# Side-chain swaps in a minibinder against Exosporium protein D

The target is Exosporium protein D from Bacillus, or possibly one domain of it.

Target sequence: MADYFLKNEKKYYKKNDRPCNSSNSDSNNCFIQNYTIFGTGDTPQDLDITTGIPRTVFENFTENHNKTLIKFSFSPAFATTIRLTIARLNHRSPLIFTLTPGDIKTFLVEDVLSITFSDTVAPSTLNLFIQQTNCICCSNSNNDESYYYNSCNDAY

Starting binder, 69 residues: GIVEVNIAGLTDEEIAREFERVRRELLEAMRRRGRDSEAEIRMALEPLAEAFESAKKDGSVEIIAVFDD

A model of the two together, with the target as the first chain:
């Protein structure tokens, strides 16, 4: 469960020993943070995809701005395609890409809500790395609790 | 907008020119949407630079950048 609350239409996340910790800071400071969504550290991992079983590897429950990096390698040894489906914030239709054996591609997509791999006609494997970049802004609450929120642009 | 770049067979200088082209297009799109604060610009440019460096290093031949106009 994400530990957050809403204030002024912004989501604030519970602070955990992170860069918002400046002694005597009362200002909203923003910084960029990267999360590995799929992979270990900076290393891609294999994702196995079975016919009839979609693999949703990411869902964004915060619905905040992000830039999501999707890097994959699809071995030419496989005999199927893979459908990549990317839902985005404030878009009714998802992005749909067909991944073909032999592809080595990098996607950079704004405001991703979910990432799903599906529709193989034979078992396949992707070597996959997904990293998300968010803007984290810190705000001190009225109760001396420090929280941060995931938005660099308050004009939403 | 979707911007596609194929870097197969490009020199480092040619890849740098493609990076600057995509960077310019991305920043213009952000400005049109009013998302051009310093923090927003950094949030977009850091992963873009990472995408290009990773593609050079790991042999990715195509980079696809997708952003609103």
């Amino acid at each position: 469960m994400a530990d957050y609350f809403l204030k002024n239409e912004k989501k604030y996340y519970k602070k955990n020993d992170r860069p918002c910790n400046s002694s005597n800071s009362d200002s909203n400071n923003c910084f960029i943070q990267n999360y590995t969504i799929f992979g270990t550290g900076d290393t891609p991992q294999d994702l196995d995809i079975t016919t009839g079983i979609p693999r949703t590897v990411f869902e964004n429950f915060t619905e905040n701005h992000n830039k999501t990096l999707i890097k994959f390698s699809f071995s030419p040894a496989f005999a199927t395609t893979i459908r990549l489906t990317i839902a985005r914030l404030n878009h009714r239709s998802p992005l749909i890409f067909t991944l073909t054996p032999g592809d080595i591609k990098t996607f950079l997509v704004e405001d991703v809500l979910s990432i799903t791999f599906s529709d193989t006609v034979a078992p396949s494997t992707l070597n996959l790395f997904i990293q998300q970049t968010n803007c984290i802004c810190c705000s001190n609450s009225n109760n001396d609790e420090s929280y941060y929120y995931n938005s660099c642009n308050d004009a939403y | 907008g979707i911007v596609e770049v194929n870097i197969a067979g490009l020199t480092d200088e040619e890849i740098a020119r493609e990076f600057e082209r995509v960077r310019r297009e991305l920043l213009e799109a952000m400005r049109r949407r009013g998302r051009d604060s310093e923090a927003e610009i950094r949030m977009a440019l850091e992963p873009l630079a990472e995408a290009f460096e990773s593609a050079k290093k790991d042999g990715s031949v195509e980079i696809i950048a997708v952003f609103d106009d």

The site consists mainly of target strands and neighbouring loops. The binder's second strand pairs with the target backbone from Ile104 to Glu110, while its second helix lies across a surface that includes target Ile32, Lys67, Lys71, Leu108 and Thr133. All structures and binding outcomes here are computed, not measured. Each trial modifies the best design so far, called the baseline.

## Trial 1: E50D and E62R

After E50D and E62R, the binder shows a predicted loss in affinity relative to the baseline. Binder Glu62 forms a salt bridge with target Lys105, whereas Arg62 keeps the strand pairing but brings like charges together. Binder Asp50 loses only a marginal contact with target Leu69. Repulsion is a plausible cause, although neither swap is tested alone. Both are dropped.

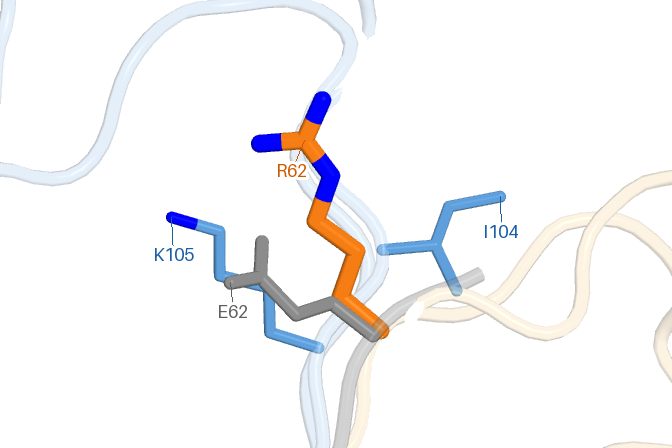
E62R, with the old side chain in gray, the new one in orange, and target Ile104 and Lys105 in blue. In every panel, a dashed line is a polar contact in that particular model; a bond that most other predictions lack is treated as absent in the text.

## Trial 2: R35L and L48V

For R35L with L48V, computed binding is much lower. Binder Arg35 hydrogen-bonds to target His65 and pairs with target Asp111, while Leu35 finds no lasting partner. The smaller binder Val48 still meets target Leu108, but the binder shifts and loses packing elsewhere. Either swap could be responsible, and neither is kept.

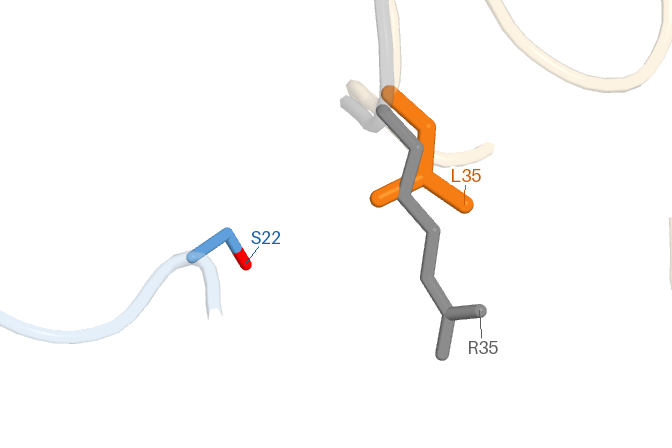
R35L near target Ser22, with the old binder superimposed on the new pose.

## Trial 3: M43R and S60A

With M43R and S60A, the binder is expected to bind far less tightly. Binder Met43 nestles among target Ile32, His65, Thr133, Asn134 and Cys135, whereas Arg43 rests against only Cys135 and Cys152. Binder Ala60 lacks the hydroxyl that bonds to target Thr106. The pose also moves, and both losses may contribute. The baseline stands.

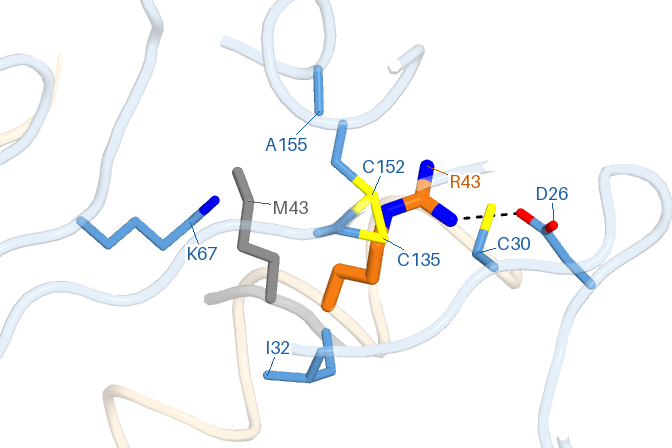
M43R among target residues including Ile32, Lys67, Cys135 and Cys152.

## Trial 4: D58H and S60K

In the D58H and S60K variant, the modelled hold on the target is weaker. Binder His58 gives up the salt bridge to target Lys71. Binder Lys60 loses the hydrogen bond to target Thr106 and only grazes target Ile104. The two effects cannot be separated, and both swaps are discarded.

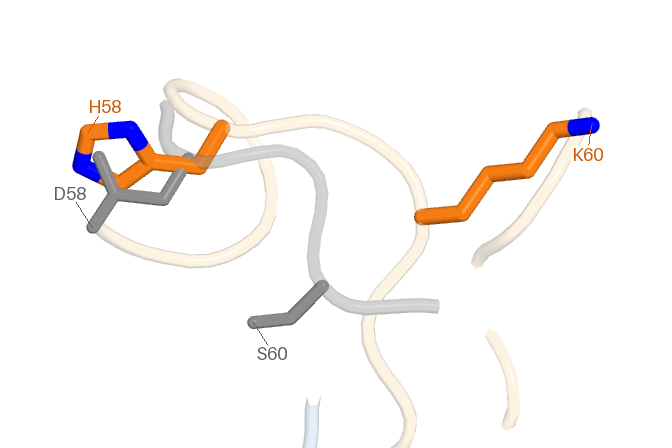
S60K and D58H, with the old binder superimposed on the new pose and no target residue near enough to draw.

## Trial 5: V66M

The binder bearing V66M is predicted to underperform the baseline. Both residues contact target Leu95 and Val109 and preserve the strand pairing, though binder Glu40 and Ile64 lose some packing. Local contacts do not explain the result, but valine's branched shape may suit the strand better. Valine stays.

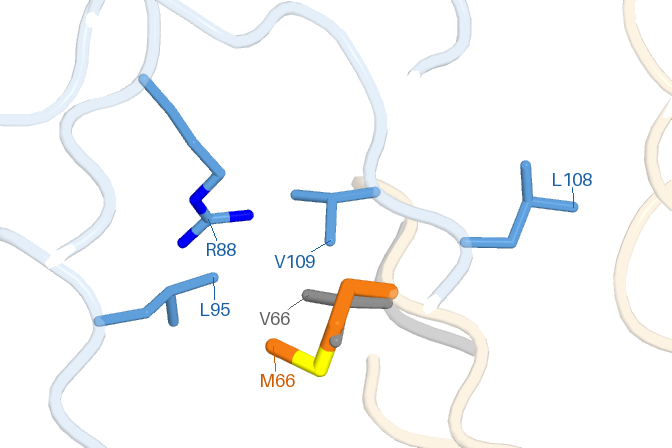
V66M beside target Arg88, Leu95, Leu108 and Val109.

## Trial 6: M43W

After M43W, the binder shows a predicted gain in affinity. Binder Trp43 retains methionine's partners, adds target Asn66, Lys67 and Cys152, and hydrogen-bonds to the backbone of target Thr133. The broad indole ring probably covers this surface more fully, outweighing the loss of binder Arg35's contacts with target His65 and Asp111. This variant becomes the baseline.

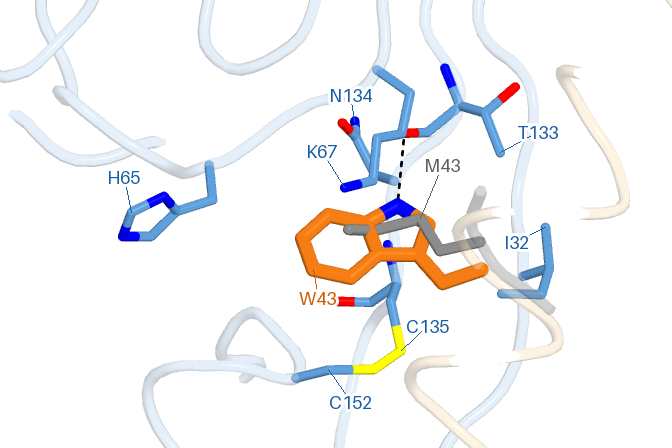
M43W among target Ile32, His65, Lys67, Thr133, Asn134, Cys135 and Cys152.

## Trial 7: L48K

For L48K, predicted binding is much lower. Binder Leu48, on the second helix, lies against target Leu108. With lysine there, the binder cannot be placed reliably, so its new contacts are unknown. A charge is probably costly in this nonpolar contact, and leucine is retained.

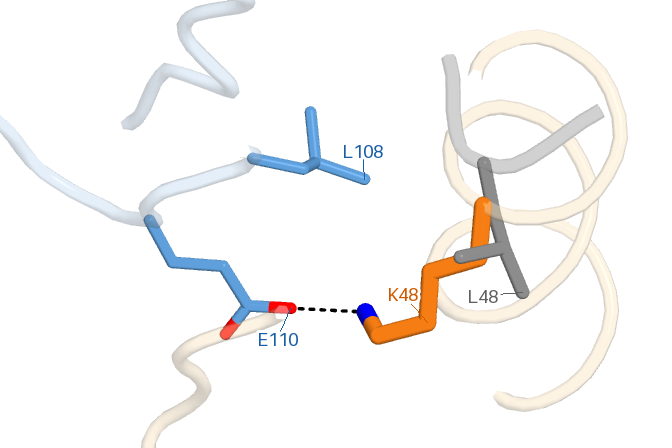
L48K with target Leu108 and Glu110.

## Trial 8: D68N

With D68N, the binder is expected to bind about as tightly as the baseline. Binder Asp68 forms a salt bridge with target Arg88 and a hydrogen bond with target His91, but sits near the target's acidic Glu110 and Asp111. Neutral Asn68 hydrogen-bonds to those acids instead. The gains and losses appear to cancel, and the swap is not adopted.

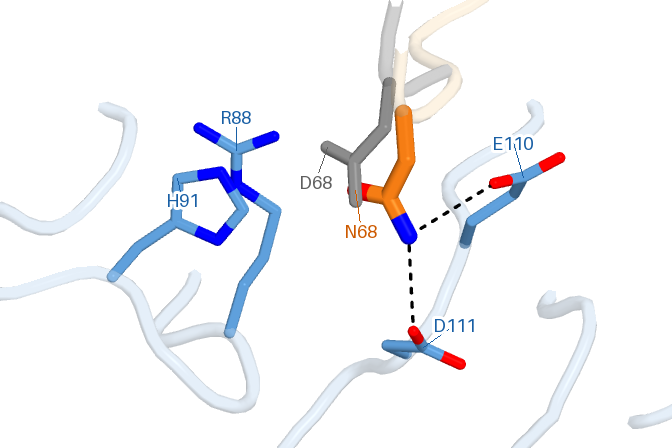
D68N beside target Arg88, His91, Glu110 and Asp111.

## Trial 9: R42K and D58A

In the R42K and D58A variant, the computed hold is weaker. Binder Lys42 sits more closely against target Ile32 than arginine does, while binder Ala58 cannot form the salt bridge to target Lys71. That loss is a plausible but unisolated cause. Neither swap is carried forward.

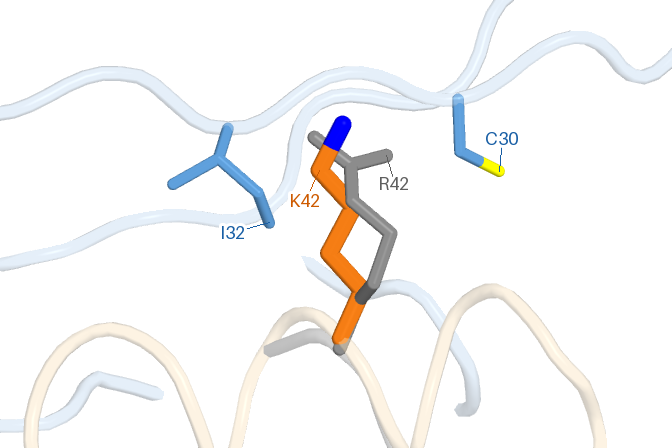
R42K near target Cys30 and Ile32.

## Trial 10: I2L and G59P

The binder bearing I2L and G59P is predicted to fall far short of the baseline. Binder Leu2, in the first strand, trades a faint contact with target Leu95 for packing against Phe97. Binder Pro59, like glycine, only brushes target Ile104, but binder Ser60 and Ile64 lose packing with target Ile104 and Lys105, respectively. Proline may strain the loop leading into the paired strand, although I2L could also contribute. Both are dropped.

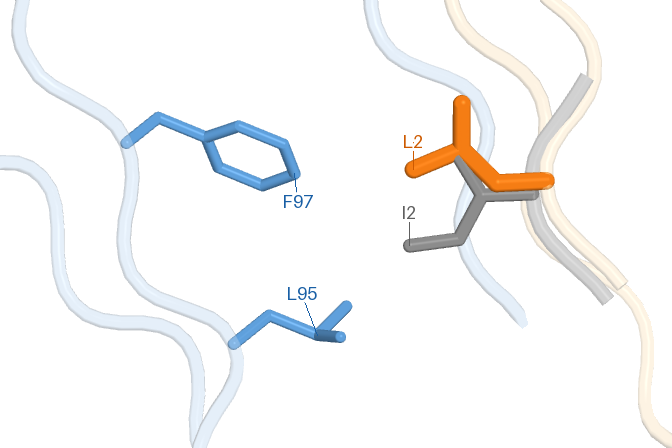
I2L near target Leu95 and Phe97.

## Trial 11: D58L

After D58L, the binder shows a large predicted loss in affinity. Binder Leu58 still touches target Lys71, but hydrocarbon replaces the carboxylate that paired with its charge. This single swap suggests that a bulky nonpolar group is poorly suited here. Aspartate stays.

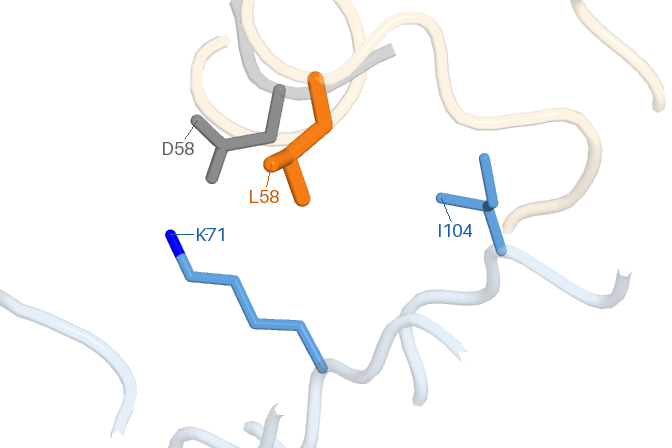
D58L beside target Lys71 and Ile104.

## Trial 12: P47A and D68N

For P47A with D68N, computed binding is higher. Binder Ala47 keeps proline's contacts with target Lys67 and Leu108 but not Thr133. Binder Ala51 and Ala55 now reach target Leu108 and Thr106, respectively, and binder Trp43 bonds to the side chain of target Thr133 instead of its backbone. Binder Asn68 exchanges target Arg88 and His91 for a hydrogen bond to Asp111.

Because D68N alone is neutral in trial 8, P47A is the likelier source, perhaps because removing proline lets the helix settle. Both swaps enter the baseline.

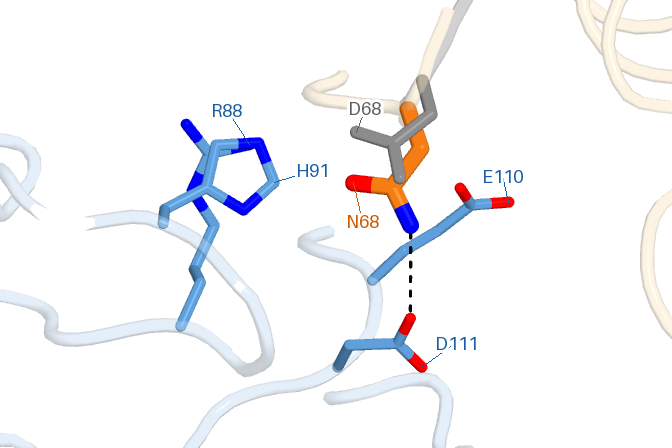
D68N in the double variant, with target Arg88, His91, Glu110 and Asp111.

## Trial 13: R35L

With R35L, the binder is expected to bind about as tightly. In this baseline, binder Arg35 merely leans on target Asn153, and Leu35 contacts both Asn153 and Tyr156. This casts suspicion on L48V in trial 2, though there arginine still has polar bonds to lose. The baseline is unchanged.

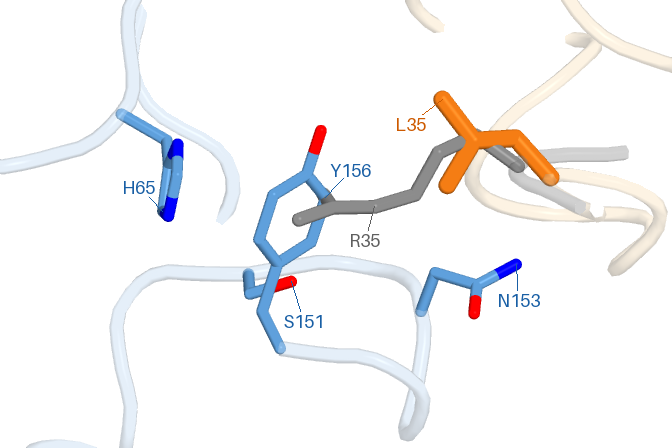
R35L near target His65, Ser151, Asn153 and Tyr156.

## Trial 14: N68D

In the N68D variant, the modelled hold is essentially unchanged. Binder Asp68 regains the hydrogen bond to target His91, loses the one to target Asp111, and again faces like charges. Since the reversal preserves the gain of trial 12, the credit goes to P47A. Asn68 remains in the baseline.

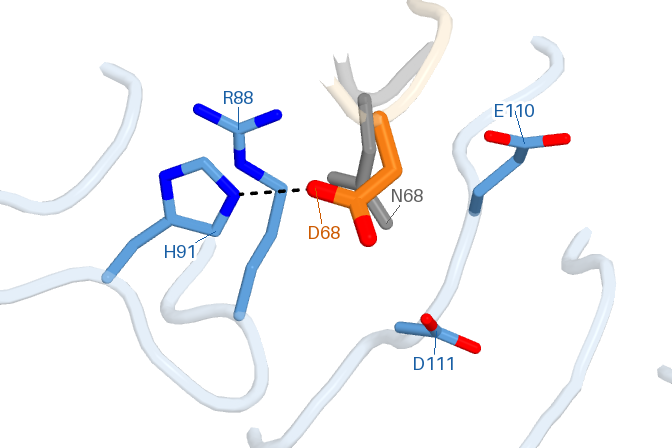
N68D beside target Arg88, His91, Glu110 and Asp111.

## Trial 15: E40Q and D58S

The binder bearing E40Q and D58S is predicted to perform like the baseline. Binder Glu40 lies against target Cys152 and bonds to the backbone of Asn153, whereas Gln40 only skims that loop. Binder Ser58 contacts target Lys71 without a salt bridge, and the binder repositions. The bridge therefore seems dispensable here, perhaps because serine is small and polar, or because E40Q or the shift compensates. Neither swap is adopted.

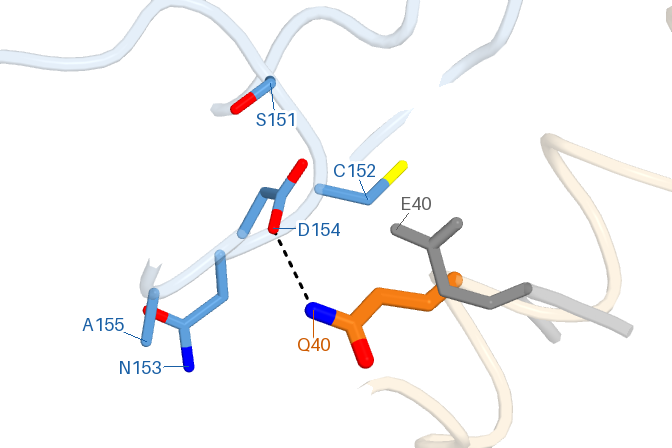
E40Q alongside target Ser151 through Ala155.

## Trial 16: S37K

After S37K, predicted affinity is on a par with the baseline. Binder Ser37, in a loop, hardly reaches target Cys152, while Lys37 hydrogen-bonds to the backbone of target Asn153. Binder Phe67 loses its contact with target Glu110, possibly offsetting the new bond. Serine stays.

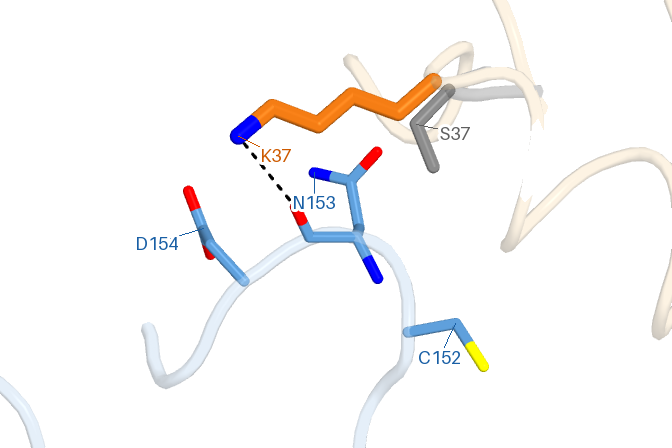
S37K near target Cys152, Asn153 and Asp154.

## The best design

The best design comes from trial 12 and carries M43W, P47A and D68N. It is predicted to bind far better than the start, with a confidently modelled interface.

Final sequence: GIVEVNIAGLTDEEIAREFERVRRELLEAMRRRGRDSEAEIRWALEALAEAFESAKKDGSVEIIAVFND

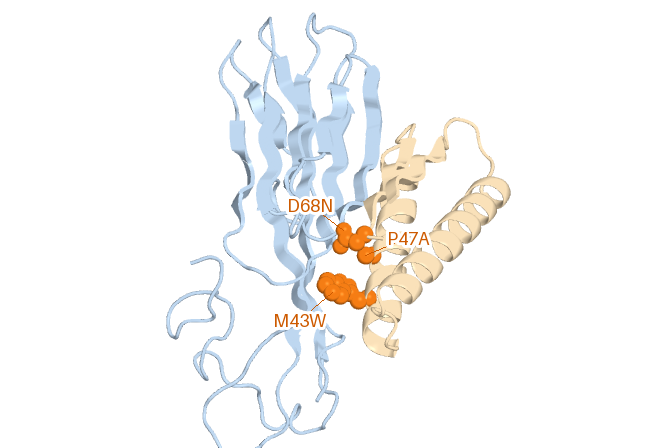
The final complex, with the target in pale blue, the binder in pale orange, and the M43W, P47A and D68N side chains as orange spheres.

## What the target wants from a binder

The predictions favor a strand paired with target Ile104 through Glu110, beside a closely fitted helix. On the binder helix, they favor tryptophan at 43 against the patch around target Thr133, alanine over proline at 47, and leucine at 48 against target Leu108. Binder position 58, facing target Lys71, suits aspartate and may tolerate serine.

Along the binder's pairing strand and its preceding loop, valine is preferred to methionine at 66. Paired swaps suggest, less firmly, keeping a flexible Gly59, a hydrogen-bonding Ser60 and an acidic Glu62 opposite target Lys105. In the final design, binder loop positions 35, 37 and 68 tolerate the alternatives tried.

The clearest things to avoid are lysine at binder position 48 and leucine at 58. Arginine at 43 or 62 and proline at 59 are also suspect, although each is tested only alongside another swap.